# Editing a nanobody against an ABM domain protein

The target was an ABM domain-containing protein from Alphaproteobacteria. Its binding site combined a largely nonpolar helical surface with the edge of a neighboring strand.

Target sequence: MTTGSKAEVHVVAVLKARPGKGAALLEALEAIIPAVRREDGCIRYELTVDRADADRAVMLEVWRDEAALGRHETAAPFVSLAACFDELLAEPVALLKLQHRM

Starting nanobody, 123 residues: QVQLQESGGGLVQAGGSLRLSCTTSGRISNINVMSWFRQAPGEEREFVGAILAEDGREDYADSVKGRFTISRDNAKNTFYLQMNSLKTEDTAVYYCAAIVFEYTDVLLISIYWGQGTQVTVSS

The target's helical surface ran from Gly70 to Asp86, and its strand from Val93 to Lys97. Numbering is sequential along each chain, not by an antibody scheme. All structures, and all reported gains, losses and neutral effects, were computational estimates rather than measurements.

Each candidate was made from the best design so far, the incumbent, and compared with it. Edits were carried forward only where stated.

## L108F

Consider L108F in CDR3, which was predicted to hurt binding. Leucine had packed on target Ala94, whereas phenylalanine lay against Pro92. Binder Asp59 also lost its hydrogen bond to the target's Ala76 backbone, suggesting that the ring disturbed the wider fit.

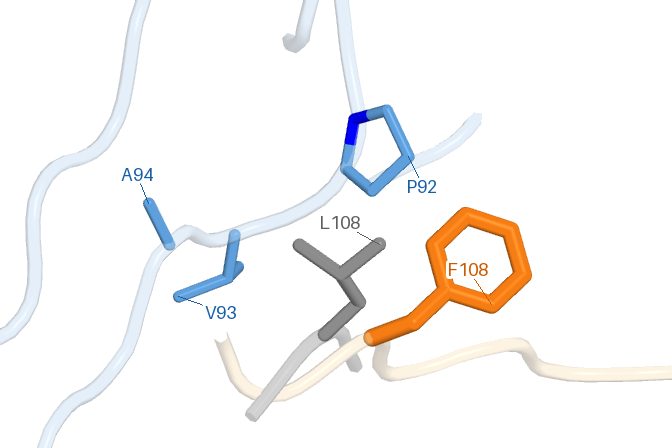
L108F, with the old side chain gray, the new one orange, and target Pro92, Val93 and Ala94 blue. Only one of the repeated predictions is pictured each time, with dashes for its possible hydrogen bonds; the text follows the consensus of the predictions, so the two can differ.

## S110M

For S110M in CDR3, the computed verdict was unfavorable. Serine had only grazed target Pro92, while methionine packed against it. That added contact did not explain the loss.

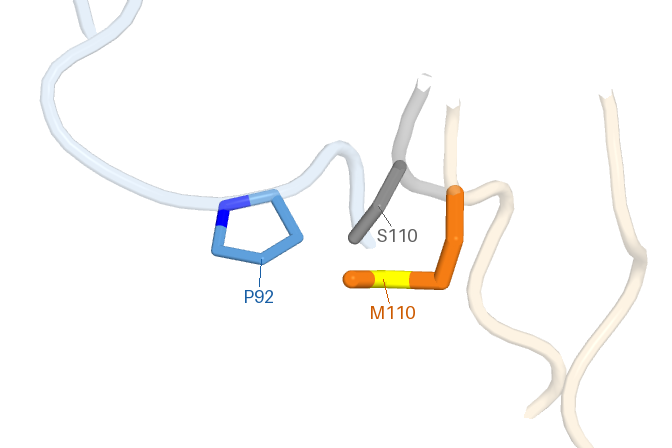
S110M beside target Pro92.

## I51R

Evaluated next, I51R in CDR2 was predicted to bind about as strongly as the incumbent. Both side chains scarcely reached target Thr74, which probably explained why a charge was tolerated.

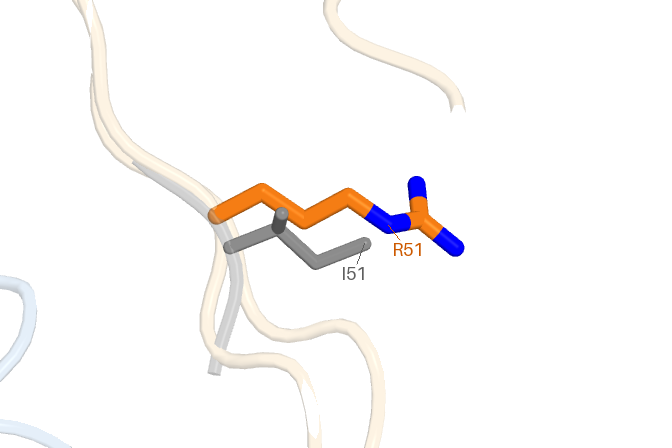
I51R, with no target residue close enough to draw.

## I109T

With I109T in CDR3, the binder was expected to bind less tightly. Isoleucine had contacted target Phe78, Val93 and Leu95, with a backbone hydrogen bond to Val93. Threonine met only Phe85, the pose shifted, and the pairing with the target strand was rearranged. A smaller, polar side chain apparently anchored poorly in this hydrophobic patch.

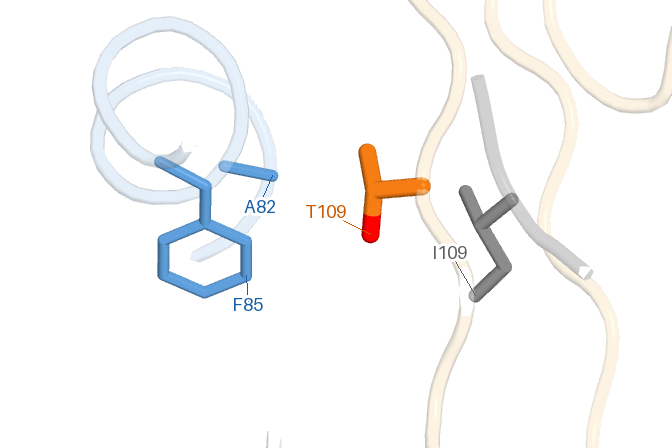
I109T near target Ala82 and Phe85, with the old binder laid onto the new pose.

## I111R

Modelling estimated that I111R in CDR3 diminished binding. Isoleucine had rested on target Ala82, but the arginine candidate could not be placed reliably. A charge may have suited this nonpolar spot poorly.

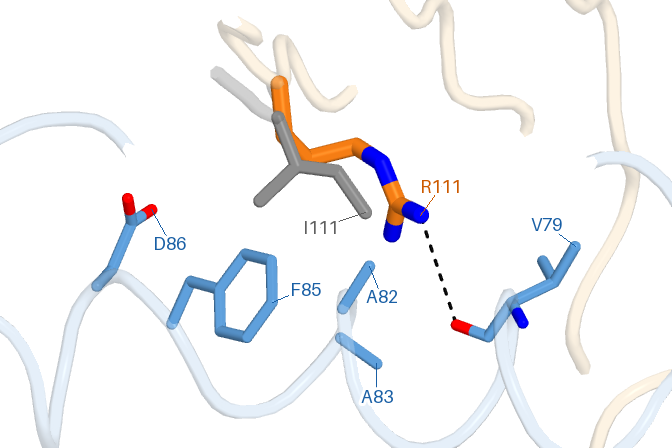
I111R with target Val79, Ala82, Ala83, Phe85 and Asp86.

## L107I

After L107I in CDR3, the binder showed a predicted gain in affinity and became the incumbent. Isoleucine preserved the packing and backbone hydrogen bond with target Leu95 and also reached Lys97. Beta-branched residues favor extended backbones, which may have suited pairing along a strand.

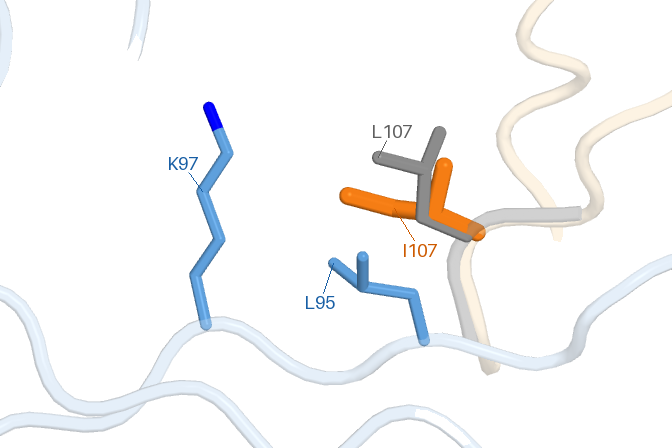
L107I beside target Leu95 and Lys97.

## A50Y

Consider A50Y in CDR2, which was predicted to hurt binding severely. Alanine had brushed target Thr74 and Val79. Tyrosine merely brushed Thr74, and binder Arg57 lost contact with target Arg71. The ring seemed to add bulk without useful packing of its own.

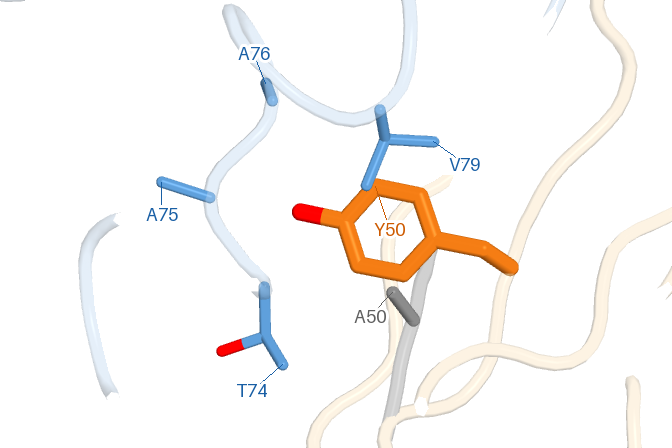
A50Y with target Thr74, Ala75, Ala76 and Val79.

## A50W

For A50W, the computed verdict was unfavorable. Unlike alanine, tryptophan packed on target Ala76 and Val79, but the binder's framework residues Phe37 and Phe47 lost Ser80 and Ala76, respectively. Both rings tried here may have crowded their neighbors, although size alone could not explain why tyrosine fared worse.

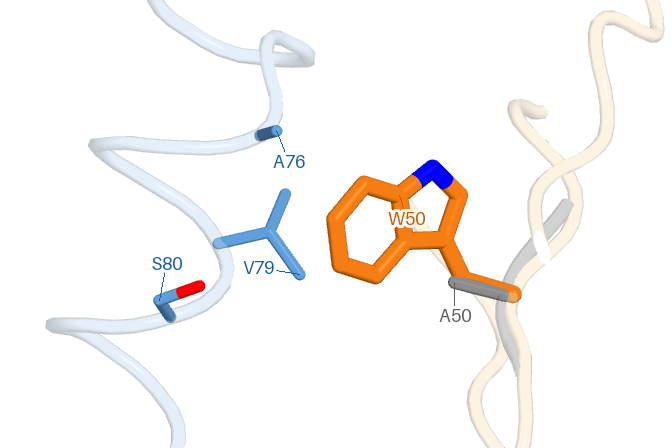
A50W near target Ala76, Val79 and Ser80, with the old binder laid onto the new pose.

## F101Y and I109L

Evaluated together, F101Y and I109L in CDR3 gave stronger predicted binding than the incumbent, and both were kept. Phe101 had packed on target Glu73, whereas tyrosine, with its added hydroxyl, formed a hydrogen bond to it. Leu109 retained the contacts with target Val93 and Leu95 and added Phe85. Either edit, or both, could have supplied the gain.

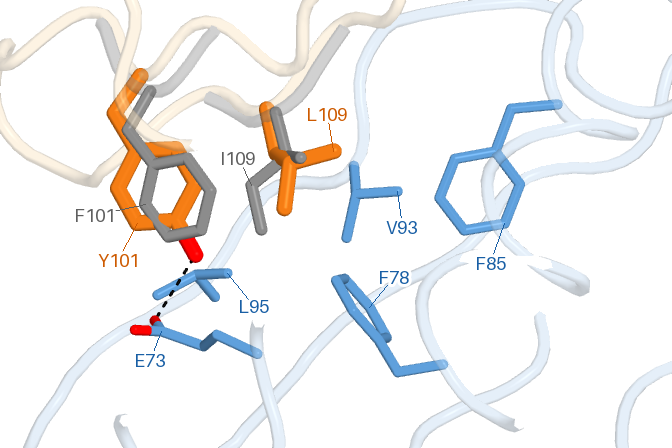
F101Y and I109L with target Glu73, Phe78, Phe85, Val93 and Leu95.

## V33K

With V33K in CDR1, the binder was expected to hold the target less tightly. Valine had packed on target Glu73, while lysine formed a salt bridge with it and a hydrogen bond to the Gly70 backbone. However, the pose shifted, separating binder Phe37 from Ser80 and Ala83, and binder Phe47 from Ala76. The lost packing probably outweighed the new polar contacts.

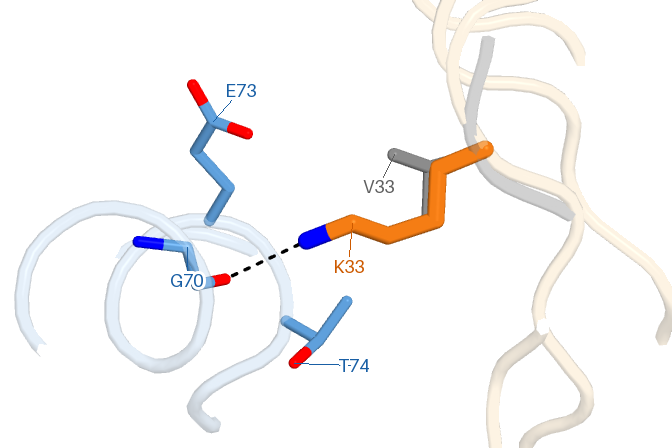
V33K near target Gly70, Glu73 and Thr74, with the old binder laid onto the new pose.

## I99F

Modelling estimated that I99F in CDR3 weakened binding. Isoleucine had touched target Ala82, and phenylalanine additionally covered Phe78 and Val79. Yet binder Tyr101 lost its hydrogen bond to Glu73, and binder Leu109 left Phe85. The larger ring apparently gained contacts at its neighbors' expense.

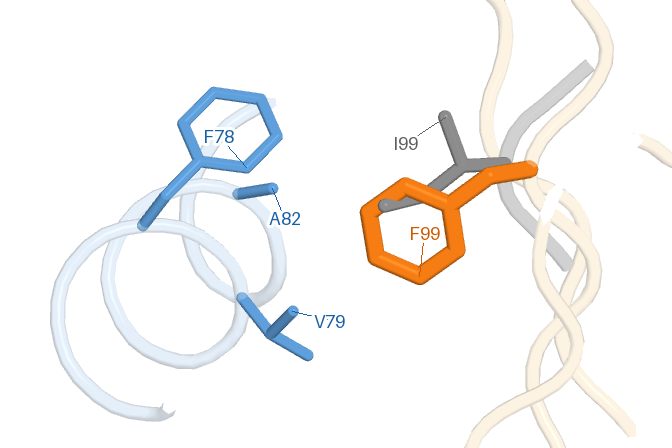
I99F with target Phe78, Val79 and Ala82.

## L109Y

After L109Y, the binder showed a large predicted loss in affinity. Tyrosine kept the packing and backbone bond with target Val93 but traded Phe85 and Leu95 for Phe78. Together with I109T, this suggested a patch suited to a medium-sized aliphatic side chain.

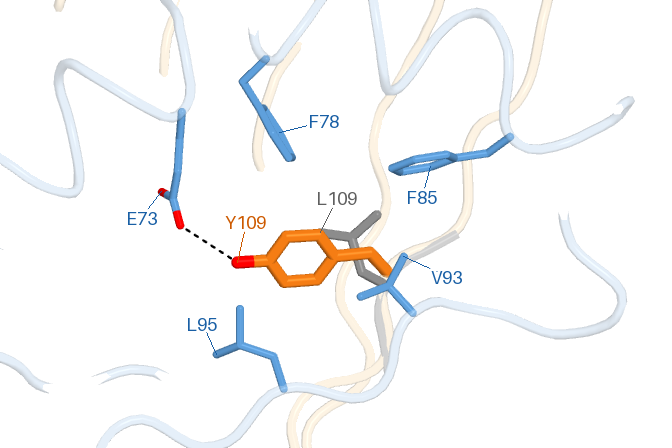
L109Y with target Glu73, Phe78, Phe85, Val93 and Leu95.

## R57S and L108I

Consider R57S in CDR2 with L108I in CDR3, a pair predicted to leave binding about the same. Serine gave up arginine's contact with target Arg71 and only skimmed Thr74. Ile108 kept target Ala94 and added Pro92, while binder Asp59 regained its bond to the Ala76 backbone. The neutral total could have concealed opposing effects.

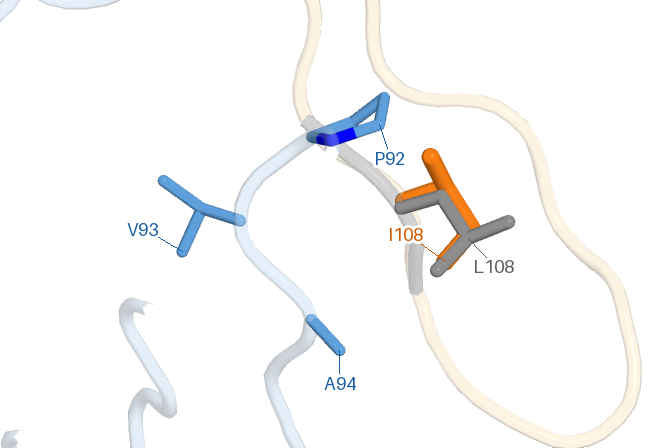
L108I beside target Pro92, Val93 and Ala94.

## D55S

For D55S in CDR2, the computed verdict was favorable, and the edit was kept. Neither aspartate nor serine touched the target steadily. The edit removed a negative charge, and binder Tyr101 gained packing on target Leu95, but the contacts offered no direct explanation.

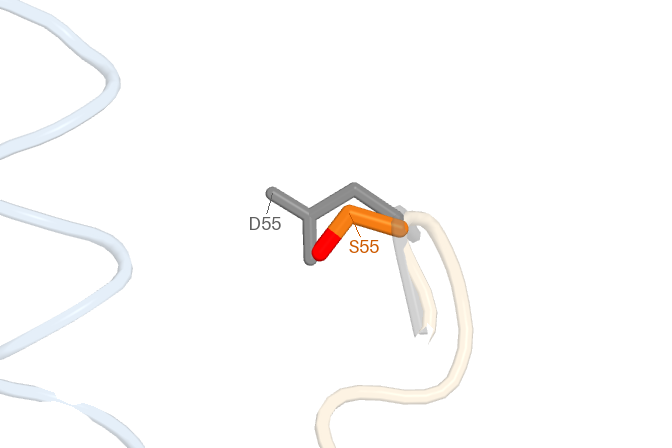
D55S, with no target residue close enough to draw.

## I107L

Evaluated next, the reversion I107L was predicted to bind more weakly than the incumbent. Leucine maintained both interactions with target Leu95 but lost Lys97. This mirrored L107I and supported a preference for isoleucine here.

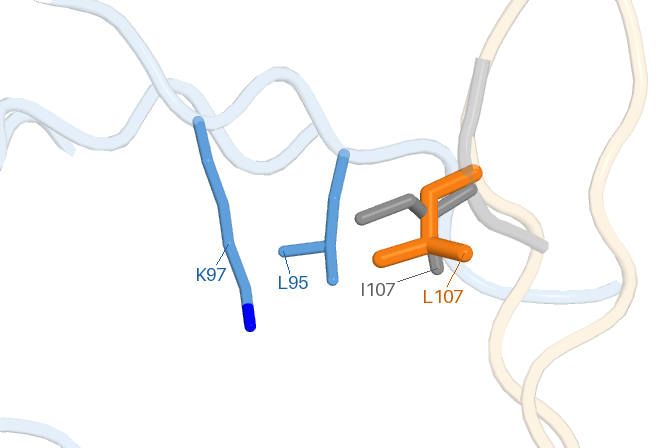
I107L beside target Leu95 and Lys97.

## L108I

With L108I alone, the binder was expected to bind far less tightly. Isoleucine again added target Pro92 to Ala94, but binder Ile99 lost Val79 and Ala82, and binder Tyr101 lost Leu95. Branching here may have unsettled the rest of CDR3. The earlier, neutral candidate differed at both positions 55 and 57, so the contrast could not be assigned to either.

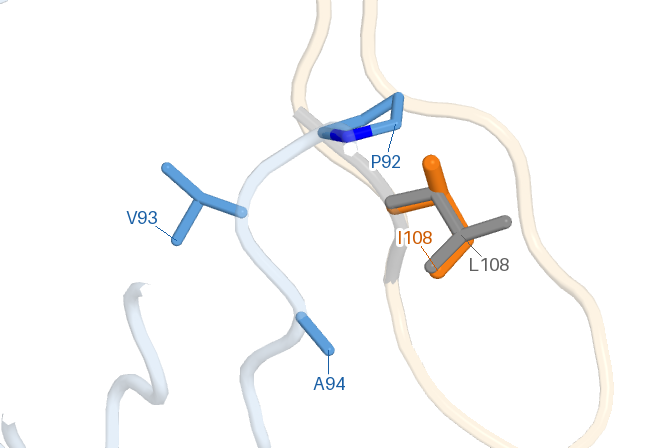
L108I with target Pro92, Val93 and Ala94.

## N32H

Modelling estimated that N32H in CDR1 boosted binding, and the edit was kept. Asparagine had hardly reached target Glu73, whereas histidine packed against it and formed a hydrogen bond. Binder Tyr101 also gained packing and a hydrogen bond with target Lys97, though binder Ile99 lost Val79. The polar ring plausibly suited this charged part of the site.

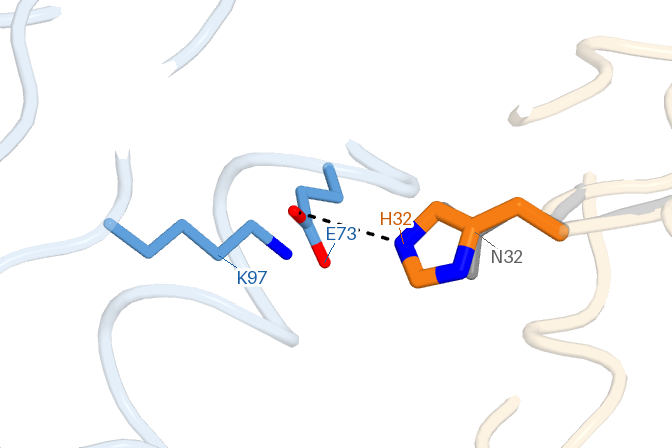
N32H with target Glu73 and Lys97.

## The design with N32H, D55S, F101Y, L107I and I109L

The best design overall carried these five edits. It was predicted to bind far better than the start, and its interface was modelled with confidence.

Final sequence: QVQLQESGGGLVQAGGSLRLSCTTSGRISNIHVMSWFRQAPGEEREFVGAILAESGREDYADSVKGRFTISRDNAKNTFYLQMNSLKTEDTAVYYCAAIVYEYTDVILLSIYWGQGTQVTVSS

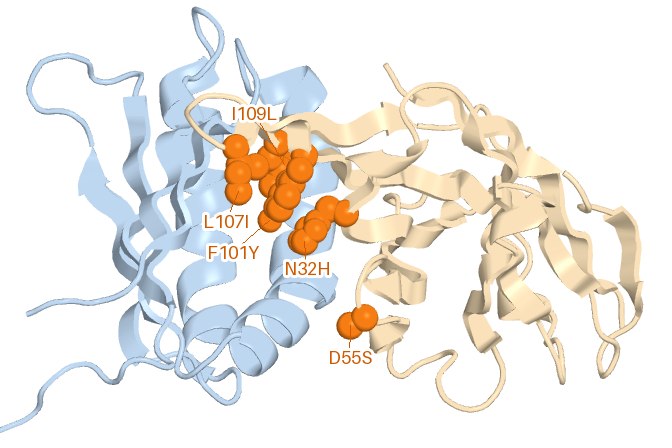
The final complex, with the target pale blue, the binder pale orange, and side chains that differ from the start as orange spheres.

## What this target wanted from a binder

Along the target strand, the predictions favored backbone pairing from binder positions 107 and 109 to Leu95 and Val93. They preferred isoleucine at 107, leucine at 108, and a medium aliphatic residue at 109.

On the helical surface, they favored nonpolar packing by binder Val33, Phe37, Phe47, Ile99, Ile111 and Trp113, with a small residue at 50. Near target Glu73 and Lys97, they favored hydrogen-bonding rings, namely binder His32 and possibly Tyr101, which was never tested alone. Serine was preferred to aspartate at binder position 55 and to methionine at 110, for unclear reasons.

The predictions disfavored aromatic rings at binder positions 50, 99, 108 and 109, threonine at 109, and positive charges at 33 and 111. New contacts at an edited residue were no guarantee of a predicted gain, especially when established contacts were lost elsewhere.